Target, a dCTP deaminase from Candidatus Bipolaricaulota: MELCQGERPMISPFVPRQEGKPSYGLSSFGYDIRLGKRFLVPLGGVNAILDPVNFPREHFREIEADTVFELAPHSQVLAESVEVFHMPDDVLGVCWGKSSYARCGLLVNVTPLEPRWRGRLTLELANLSPLPIRLHVGMGIAQVVFFRGRRPLRGYDEKEAGGLYQDQPGVTFPR

Starting minibinder, 66 residues: QEVFFVDLPSPEEQRKFMEAMQMLQNGASPEDILEFLERHGMEEVLEVFEEMFEDNPAFLEFLARN

Predicted structure:
Amino acid sequence: MELCQGERPMISPFVPRQEGKPSYGLSSFGYDIRLGKRFLVPLGGVNAILDPVNFPREHFREIEADTVFELAPHSQVLAESVEVFHMPDDVLGVCWGKSSYARCGLLVNVTPLEPRWRGRLTLELANLSPLPIRLHVGMGIAQVVFFRGRRPLRGYDEKEAGGLYQDQPGVTFPR
Amino acid sequence: QEVFFVDLPSPEEQRKFMEAMQMLQNGASPEDILEFLERHGMEEVLEVFEEMFEDNPAFLEFLARN
Repeated sequence: MELCQGERPMISPFVPRQEGKPSYGLSSFGYDIRLGKRFLVPLGGVNAILDPVNFPREHFREIEADTVFELAPHSQVLAESVEVFHMPDDVLGVCWGKSSYARCGLLVNVTPLEPRWRGRLTLELANLSPLPIRLHVGMGIAQVVFFRGRRPLRGYDEKEAGGLYQDQPGVTFPR
Repeated sequence: QEVFFVDLPSPEEQRKFMEAMQMLQNGASPEDILEFLERHGMEEVLEVFEEMFEDNPAFLEFLARN
């Protein structure tokens, strides 16, 4: 019906390569995304079990950081991309960490950006180091490479249970 | 400027790519994933995965410990 009306950029905001520490923006083989300011941090000292089937949301605290977030040793946090994605029906993205953070011991969970999915990318960050890692808000945190088929790929909203995290406005609890 | 895409023009290439992604998400070793891609002639995808593993030594170290 309104084919031209729904044309949205796959990545918004979209910027050319920005040299920084860490860098972000368009790269030679993909796009480097930026770390947003909102974080979900598990509360320490709580006698609780993290159960993905019955996720204990009351044991997490949302924290907003404007410039830096220090990720404690051997700890994990949920974060989000600055960028909002609108994946075409024939493109899948794969997100993984940047070498500068990886050398510090930061693990960025590898995450697919499925066709037709929309939202900010939830980032699952783990510090494998015995030292704290300084995360720079608004700067590069992970990289995405894009794969394109000649026909629509199986998309997020075609899964048996439907898309669980479609149109996410920010960091989202599991489920 | 436009984003670079790795093209997967055939249904077979798309299936093999999705299989490699399943291996990755299931914790298969980088060596097994790269060998799978090489065996099936997925040369451009192979180059991307090689770069991903090279960029993420912490991820490689984590896999080696588990």

The site spans several target strands and nearby loops and helices. It offers hydrophobic side chains, including L92, W96, L107, F146 and F147, beside the arginines R148, R150 and R151. The binder lays its N-terminal loop along the target's F146 to R148 and sets helices 1, 3 and 4 against the neighbouring surface.

All structures and binding outcomes here come from computed predictions of the interface, not from measurements. Each trial makes substitutions in the binder and is compared with the baseline, the best design so far.

Trial 1. What is the likely effect of P9→W? P9, in the binder's N-terminal loop, only grazes the target's R150.

Result: Likely a large loss in binding. The variant cannot be placed on the target with confidence. A bulky ring may fit poorly beside R150, or the loop may miss proline's rigidity.

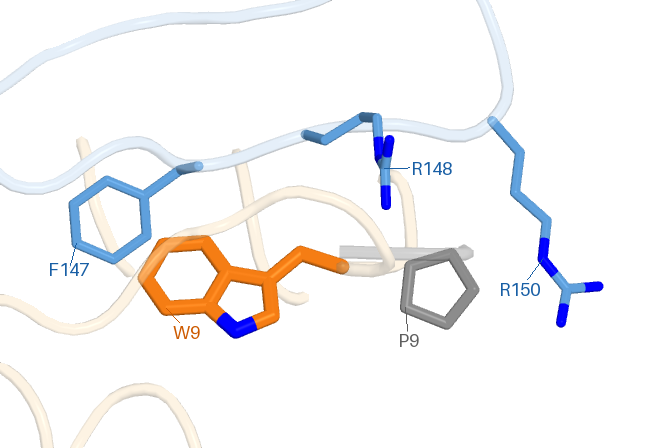
P9→W, overlaid on the baseline pose near the target's F147, R148 and R150, with the old side chain gray, the new one orange and target residues blue. Each close-up shows one of several predicted models, with close polar atoms joined by dashes; the text goes by what most predictions agree on, which may be fewer bonds.

Trial 2. Should P11→V be prioritized when choosing which binders to make? P11, in helix 1, has no stable contact with the target.

Result: No particular reason to; predicted binding is about unchanged. V11 reaches the target's Y156, while the binder's D55, P57 and A58 lose contacts with the target's S99, A102 and G105, respectively. These changes may offset each other.

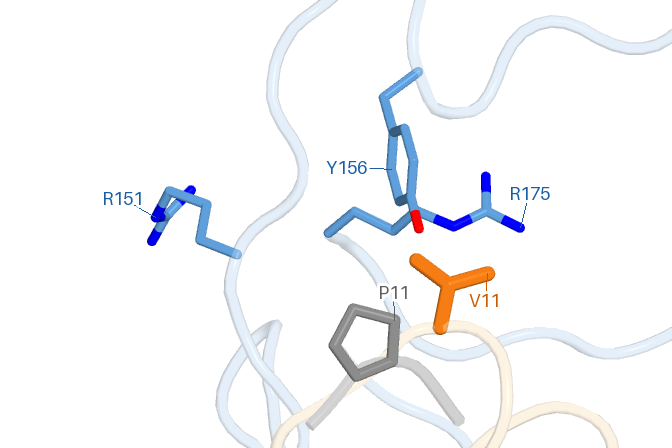
P11→V with the target's R151, Y156 and R175.

Trial 3. Does P9→L damage binding? The baseline still has proline here, brushing the target's R150.

Result: It does; predicted binding suffers badly, and no reliable pose emerges. With tryptophan and leucine faring alike, a large hydrophobic side chain seems ill suited to this charged neighbourhood.

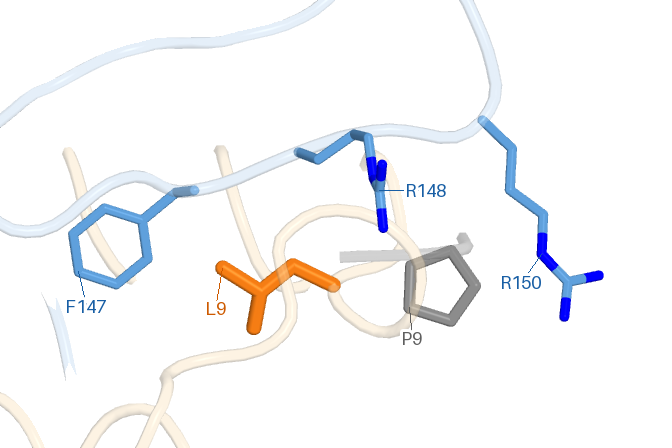
P9→L, overlaid on the baseline pose near the target's F147, R148 and R150.

Trial 4. What is the likely effect of N56→Q + A58→Q? N56, in the loop before helix 4, rests on the target's G97 and hydrogen-bonds to its backbone. A58, in helix 4, lies against the target's A102 and G105.

Result: Likely a gain in binding, and this becomes the baseline. Q56 keeps the G97 bond and also reaches the target's W96. Q58 hydrogen-bonds to the backbone of A102, although the binder's P57 loses touch with that residue. Glutamine's long reach and amide tip plausibly suit this exposed backbone, but the credit belongs to the pair.

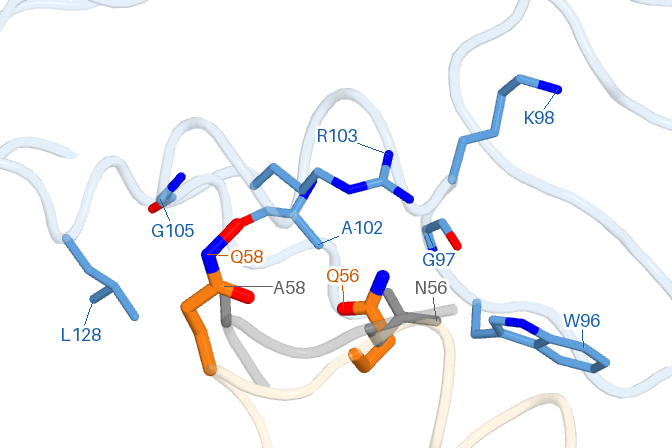
N56→Q + A58→Q with the target's W96, G97, A102 and G105.

Trial 5. Should E51→K be prioritized? In the baseline, E51 of helix 3 makes only glancing contact with the target's W96.

Result: Yes; predicted binding rises, and K51 joins the baseline. It packs against the target's F29 and W96 and hydrogen-bonds to Q143. Lysine probably fits because its hydrocarbon stem can lie along aromatic rings while its amino group donates a hydrogen bond.

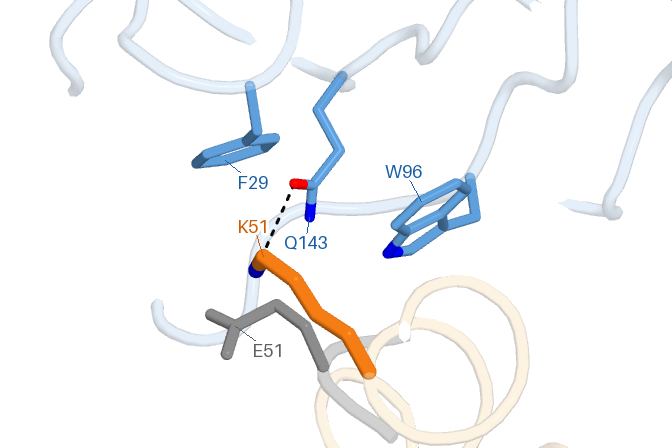
E51→K with the target's F29, W96 and Q143.

Trial 6. Does F4→R + P9→E + Q14→E + F59→Y damage binding? In the N-terminal loop, F4 rests on the target's F29 and P9 now rests on R150. Q14, in helix 1, contacts the target's G149 and L153, and F59, in helix 4, contacts L107.

Result: It doesn't; predicted binding improves, and all four substitutions enter the baseline. E9 forms a salt bridge with the target's R150 and a hydrogen bond to it through its own backbone. E14 keeps the old packing, bonds to the backbone of R150 and forms a salt bridge with R151. Y59 stays on L107, while R4 only skims the target. Pairing acids with arginines is a plausible explanation, though no substitution is tested alone. Proline is evidently not required at position 9.

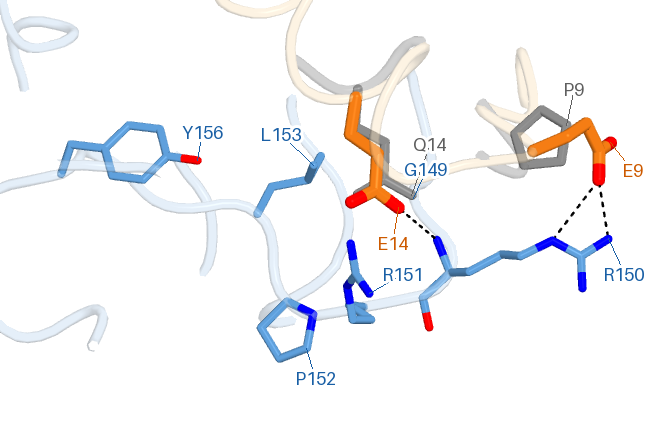
Q14→E + P9→E with the target's G149, R150, R151 and L153.

Trial 7. What is the likely effect of E9→A + V48→L + K51→F + L60→A? E9 pairs with the target's R150. In helix 3, V48 sits against the target's W96, V145 and F147, and K51 engages F29, W96 and Q143. L60, in helix 4, has no lasting target contact.

Result: Likely a large loss in binding. A9 keeps the backbone hydrogen bond but cannot form the salt bridge, and F51 retains only the W96 contact. L48 meets the same partners as valine, and A60 stays off the target. The missing polar interactions may explain the drop, although crowding at 48 or weaker folding cannot be excluded.

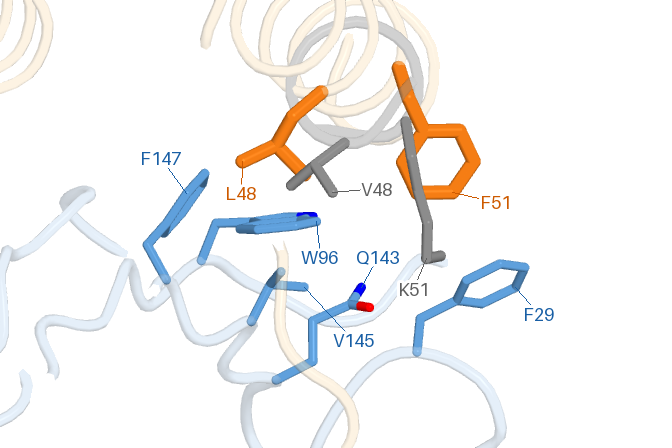
V48→L + K51→F with the target's F29, W96, Q143, V145 and F147.

Trial 8. Should D7→E + M18→Y + M21→L + Q22→E be prioritized? D7, in the N-terminal loop, forms a salt bridge with the target's R148. In helix 1, M18 touches the target's L92, M21 touches V94, and Q22 has no regular partner.

Result: No particular reason to; predicted binding stays about level. E7 preserves the salt bridge, L21 moves to L92, and E22 remains unpaired. Y18 keeps L92, adds the target's L153 and hydrogen-bonds to the backbone of R154, while the binder's E14 loses the target's G149. Extra contacts need not add up to a better prediction.

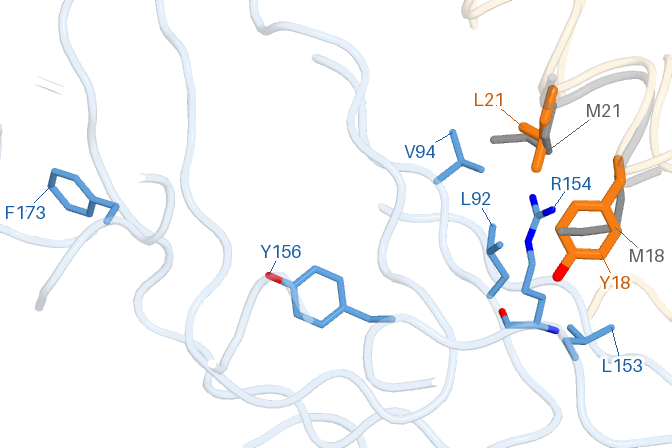
M18→Y + M21→L with the target's L92, V94, L153 and R154.

Trial 9. Does F17→Y + L60→R damage binding? F17, in helix 1, packs against the target's L92 and F147. L60 makes no consistent contact with the target.

Result: It does; predicted binding suffers. Y17 keeps the same partners and R60 finds none, while the binder's L8 and E14 lose packing on the target's R148 and L153, respectively. A hydroxyl may be costly in this hydrophobic patch, or arginine may unsettle helix 4; the contacts do not distinguish the two.

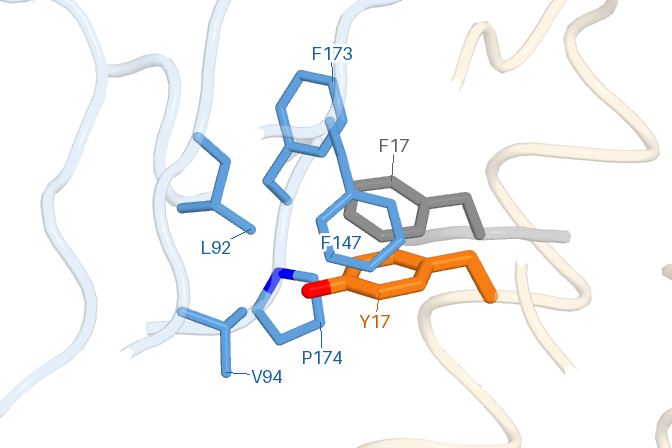
F17→Y with the target's L92, V94 and F147.

Trial 10. What is the likely effect of Q1→N + L8→Y + L24→G + V48→R? Q1, at the N-terminus, grazes the target's F14. L8 packs on the target's R148 and pairs with it backbone to backbone. L24, in helix 1, touches the target's V110, and V48 sits on W96, V145 and F147.

Result: Likely a large loss in binding, with no dependable pose. Arginine at 48 would push a charge into a hydrophobic patch, glycine removes a packing side chain and tends to weaken helices, and tyrosine could crowd the loop. Any of these might be responsible.

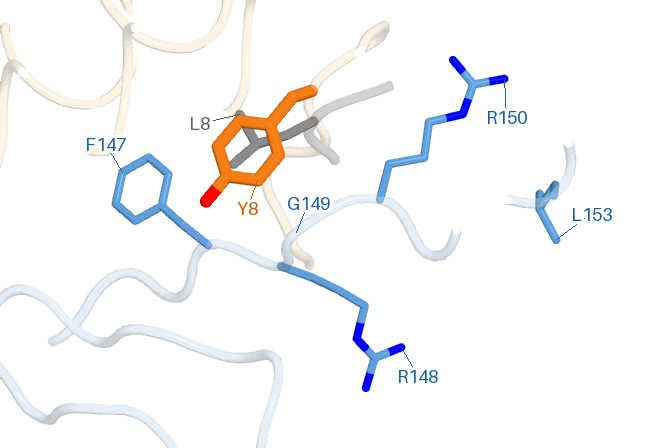
L8→Y with the target's F147, R148, G149 and R150.

Trial 11. Should F5→E + E9→S + K51→R + Q56→R be prioritized? F5, in the N-terminal loop, nestles among the target's M10, V91, F146 and R148. E9 pairs with the target's R150, K51 engages F29, W96 and Q143, and Q56 bonds to the backbone of G97 and V108.

Result: No, deprioritize it; predicted binding falls sharply. The pose shifts. E5 gains a salt bridge with R148 but leaves M10 and V91, and the binder's D7 loses its own bridge to R148. S9 scarcely meets R150, R51 keeps only F29, and R56 bonds to G97 and Q143 but no longer V108. The new polar contacts apparently cannot make up for those lost and for the missing aromatic ring.

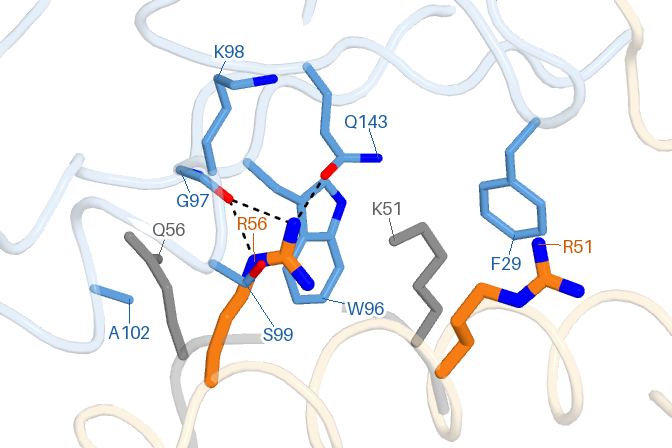
Q56→R + K51→R with the target's F29, W96, G97 and Q143.

Trial 12. Does D7→E + E35→Q damage binding? D7 is salt-bridged to the target's R148, while E35, in helix 2, has no steady partner on the target.

Result: It doesn't; predicted binding is stable, and the baseline stands. E7 keeps the bridge and Q35 stays clear of the target. A flexible arginine can probably accommodate either length of acid, consistent with trial 8.

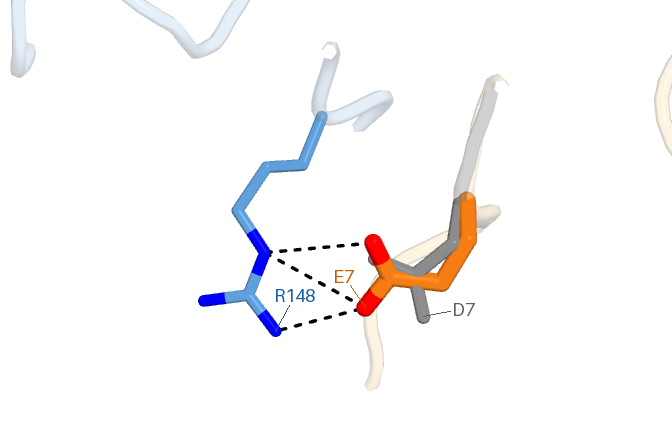
D7→E with the target's R148.

Trial 13. What is the likely effect of E13→Q + M21→L? Both lie in helix 1, where E13 makes no lasting target contact and M21 rests on the target's V94.

Result: Likely no real change in binding. Q13 remains unengaged, and L21 again exchanges V94 for the target's L92. One hydrophobic contact seems to serve about as well as the other.

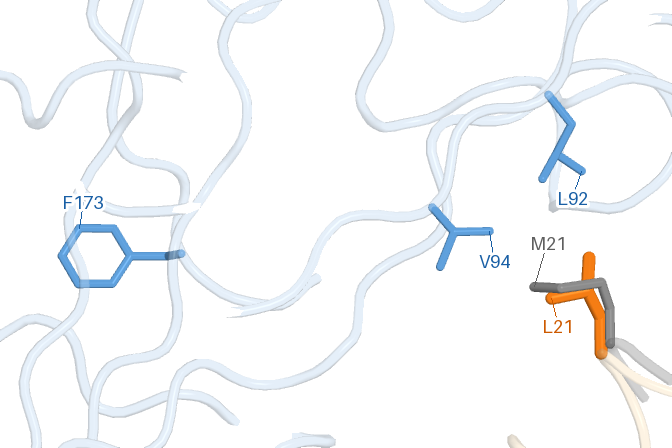
M21→L with the target's L92, V94 and F173.

Trial 14. Should V3→A + M18→H + F49→W + M52→R be prioritized? V3, in the N-terminal loop, contacts the target's L26, G30 and F146, and M18 contacts L92. In helix 3, F49 brushes the target's F147, while M52 lies on W96 and V110.

Result: No, deprioritize it; predicted binding falls steeply. A3 only grazes L26 and H18 loses steady contact. W49 packs on W96 and F147, and R52 gives up V110 but reaches the target's V145 and hydrogen-bonds to Q143. The pose moves, and the binder's V48 comes off W96 and F147. Lost packing and added bulk in helix 3 may both contribute.

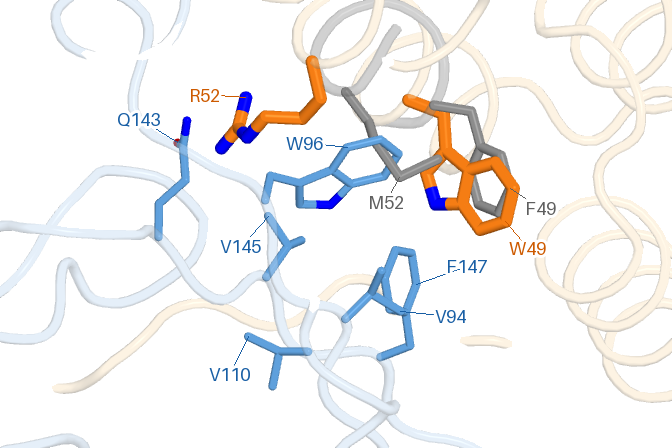
M52→R + F49→W with the target's W96, V110, Q143, V145 and F147.

Trial 15. Does F5→R + R15→Y + E19→A + D55→S damage binding? F5 packs among the target's M10, V91, F146 and R148. The binder's R15 and E19, in helix 1, have no regular target contacts. D55, in helix 3, hydrogen-bonds to the target's W96 and Q143 and touches S99.

Result: It does; predicted binding suffers badly. R5 loses the hydrophobic partners and sits close to the like-charged R148. S55 trades its old bonds for one to the backbone of the target's G97, while Y15 and A19 stay unengaged. The pose shifts, and the binder's E9 loses its salt bridge. Repulsion and lost packing at position 5 are plausible causes, as is the change at 55.

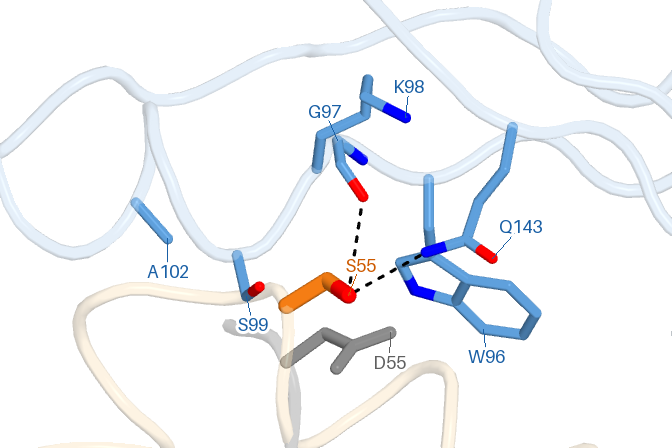
D55→S with the target's W96, G97, K98, S99 and Q143.

The best design overall is the baseline from trial 6, carrying F4→R + P9→E + Q14→E + E51→K + N56→Q + A58→Q + F59→Y. Its interface is modelled with confidence, and it is predicted to bind far better than the start.

Final minibinder: QEVRFVDLESPEEERKFMEAMQMLQNGASPEDILEFLERHGMEEVLEVFEKMFEDQPQYLEFLARN

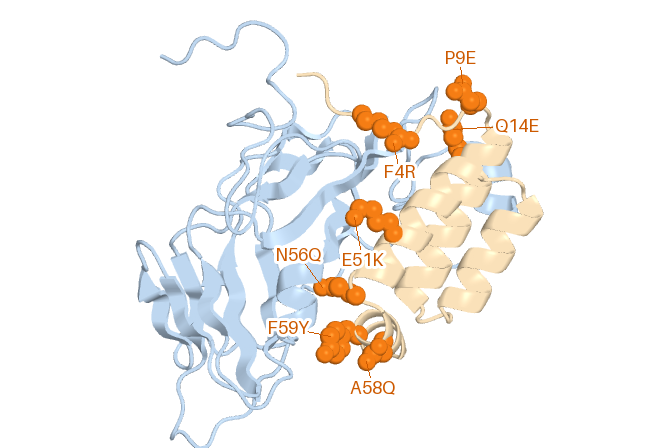
The final complex, with the target pale blue, the binder pale orange and side chains that differ from the start as orange spheres.

The predictions favor an extended binder loop whose V6 and L8 pair with the target's backbone at F146 and R148, with hydrophobic side chains at 3 and 5. They favor acids at binder positions 7, 9 and 14, facing the target's R148, R150 and R151; either aspartate or glutamate serves at 7.

On the helices, the predictions favor hydrophobic residues at binder positions 17, 18, 21, 24, 45, 48 and 52, covering the target's L92, V94, W96, V110, V145 and F147, plus an aromatic at 59 on L107. Beside these, they favor the binder's K51, D55 and Q56, which hydrogen-bond to the target's Q143, W96 and nearby backbone.

They argue against large hydrophobic residues at position 9. Charges at 5, 48 or 52, tyrosine at 17, and loss of the hydrogen bonds at 51 or 55 also look best avoided, though that evidence comes only from combined substitutions.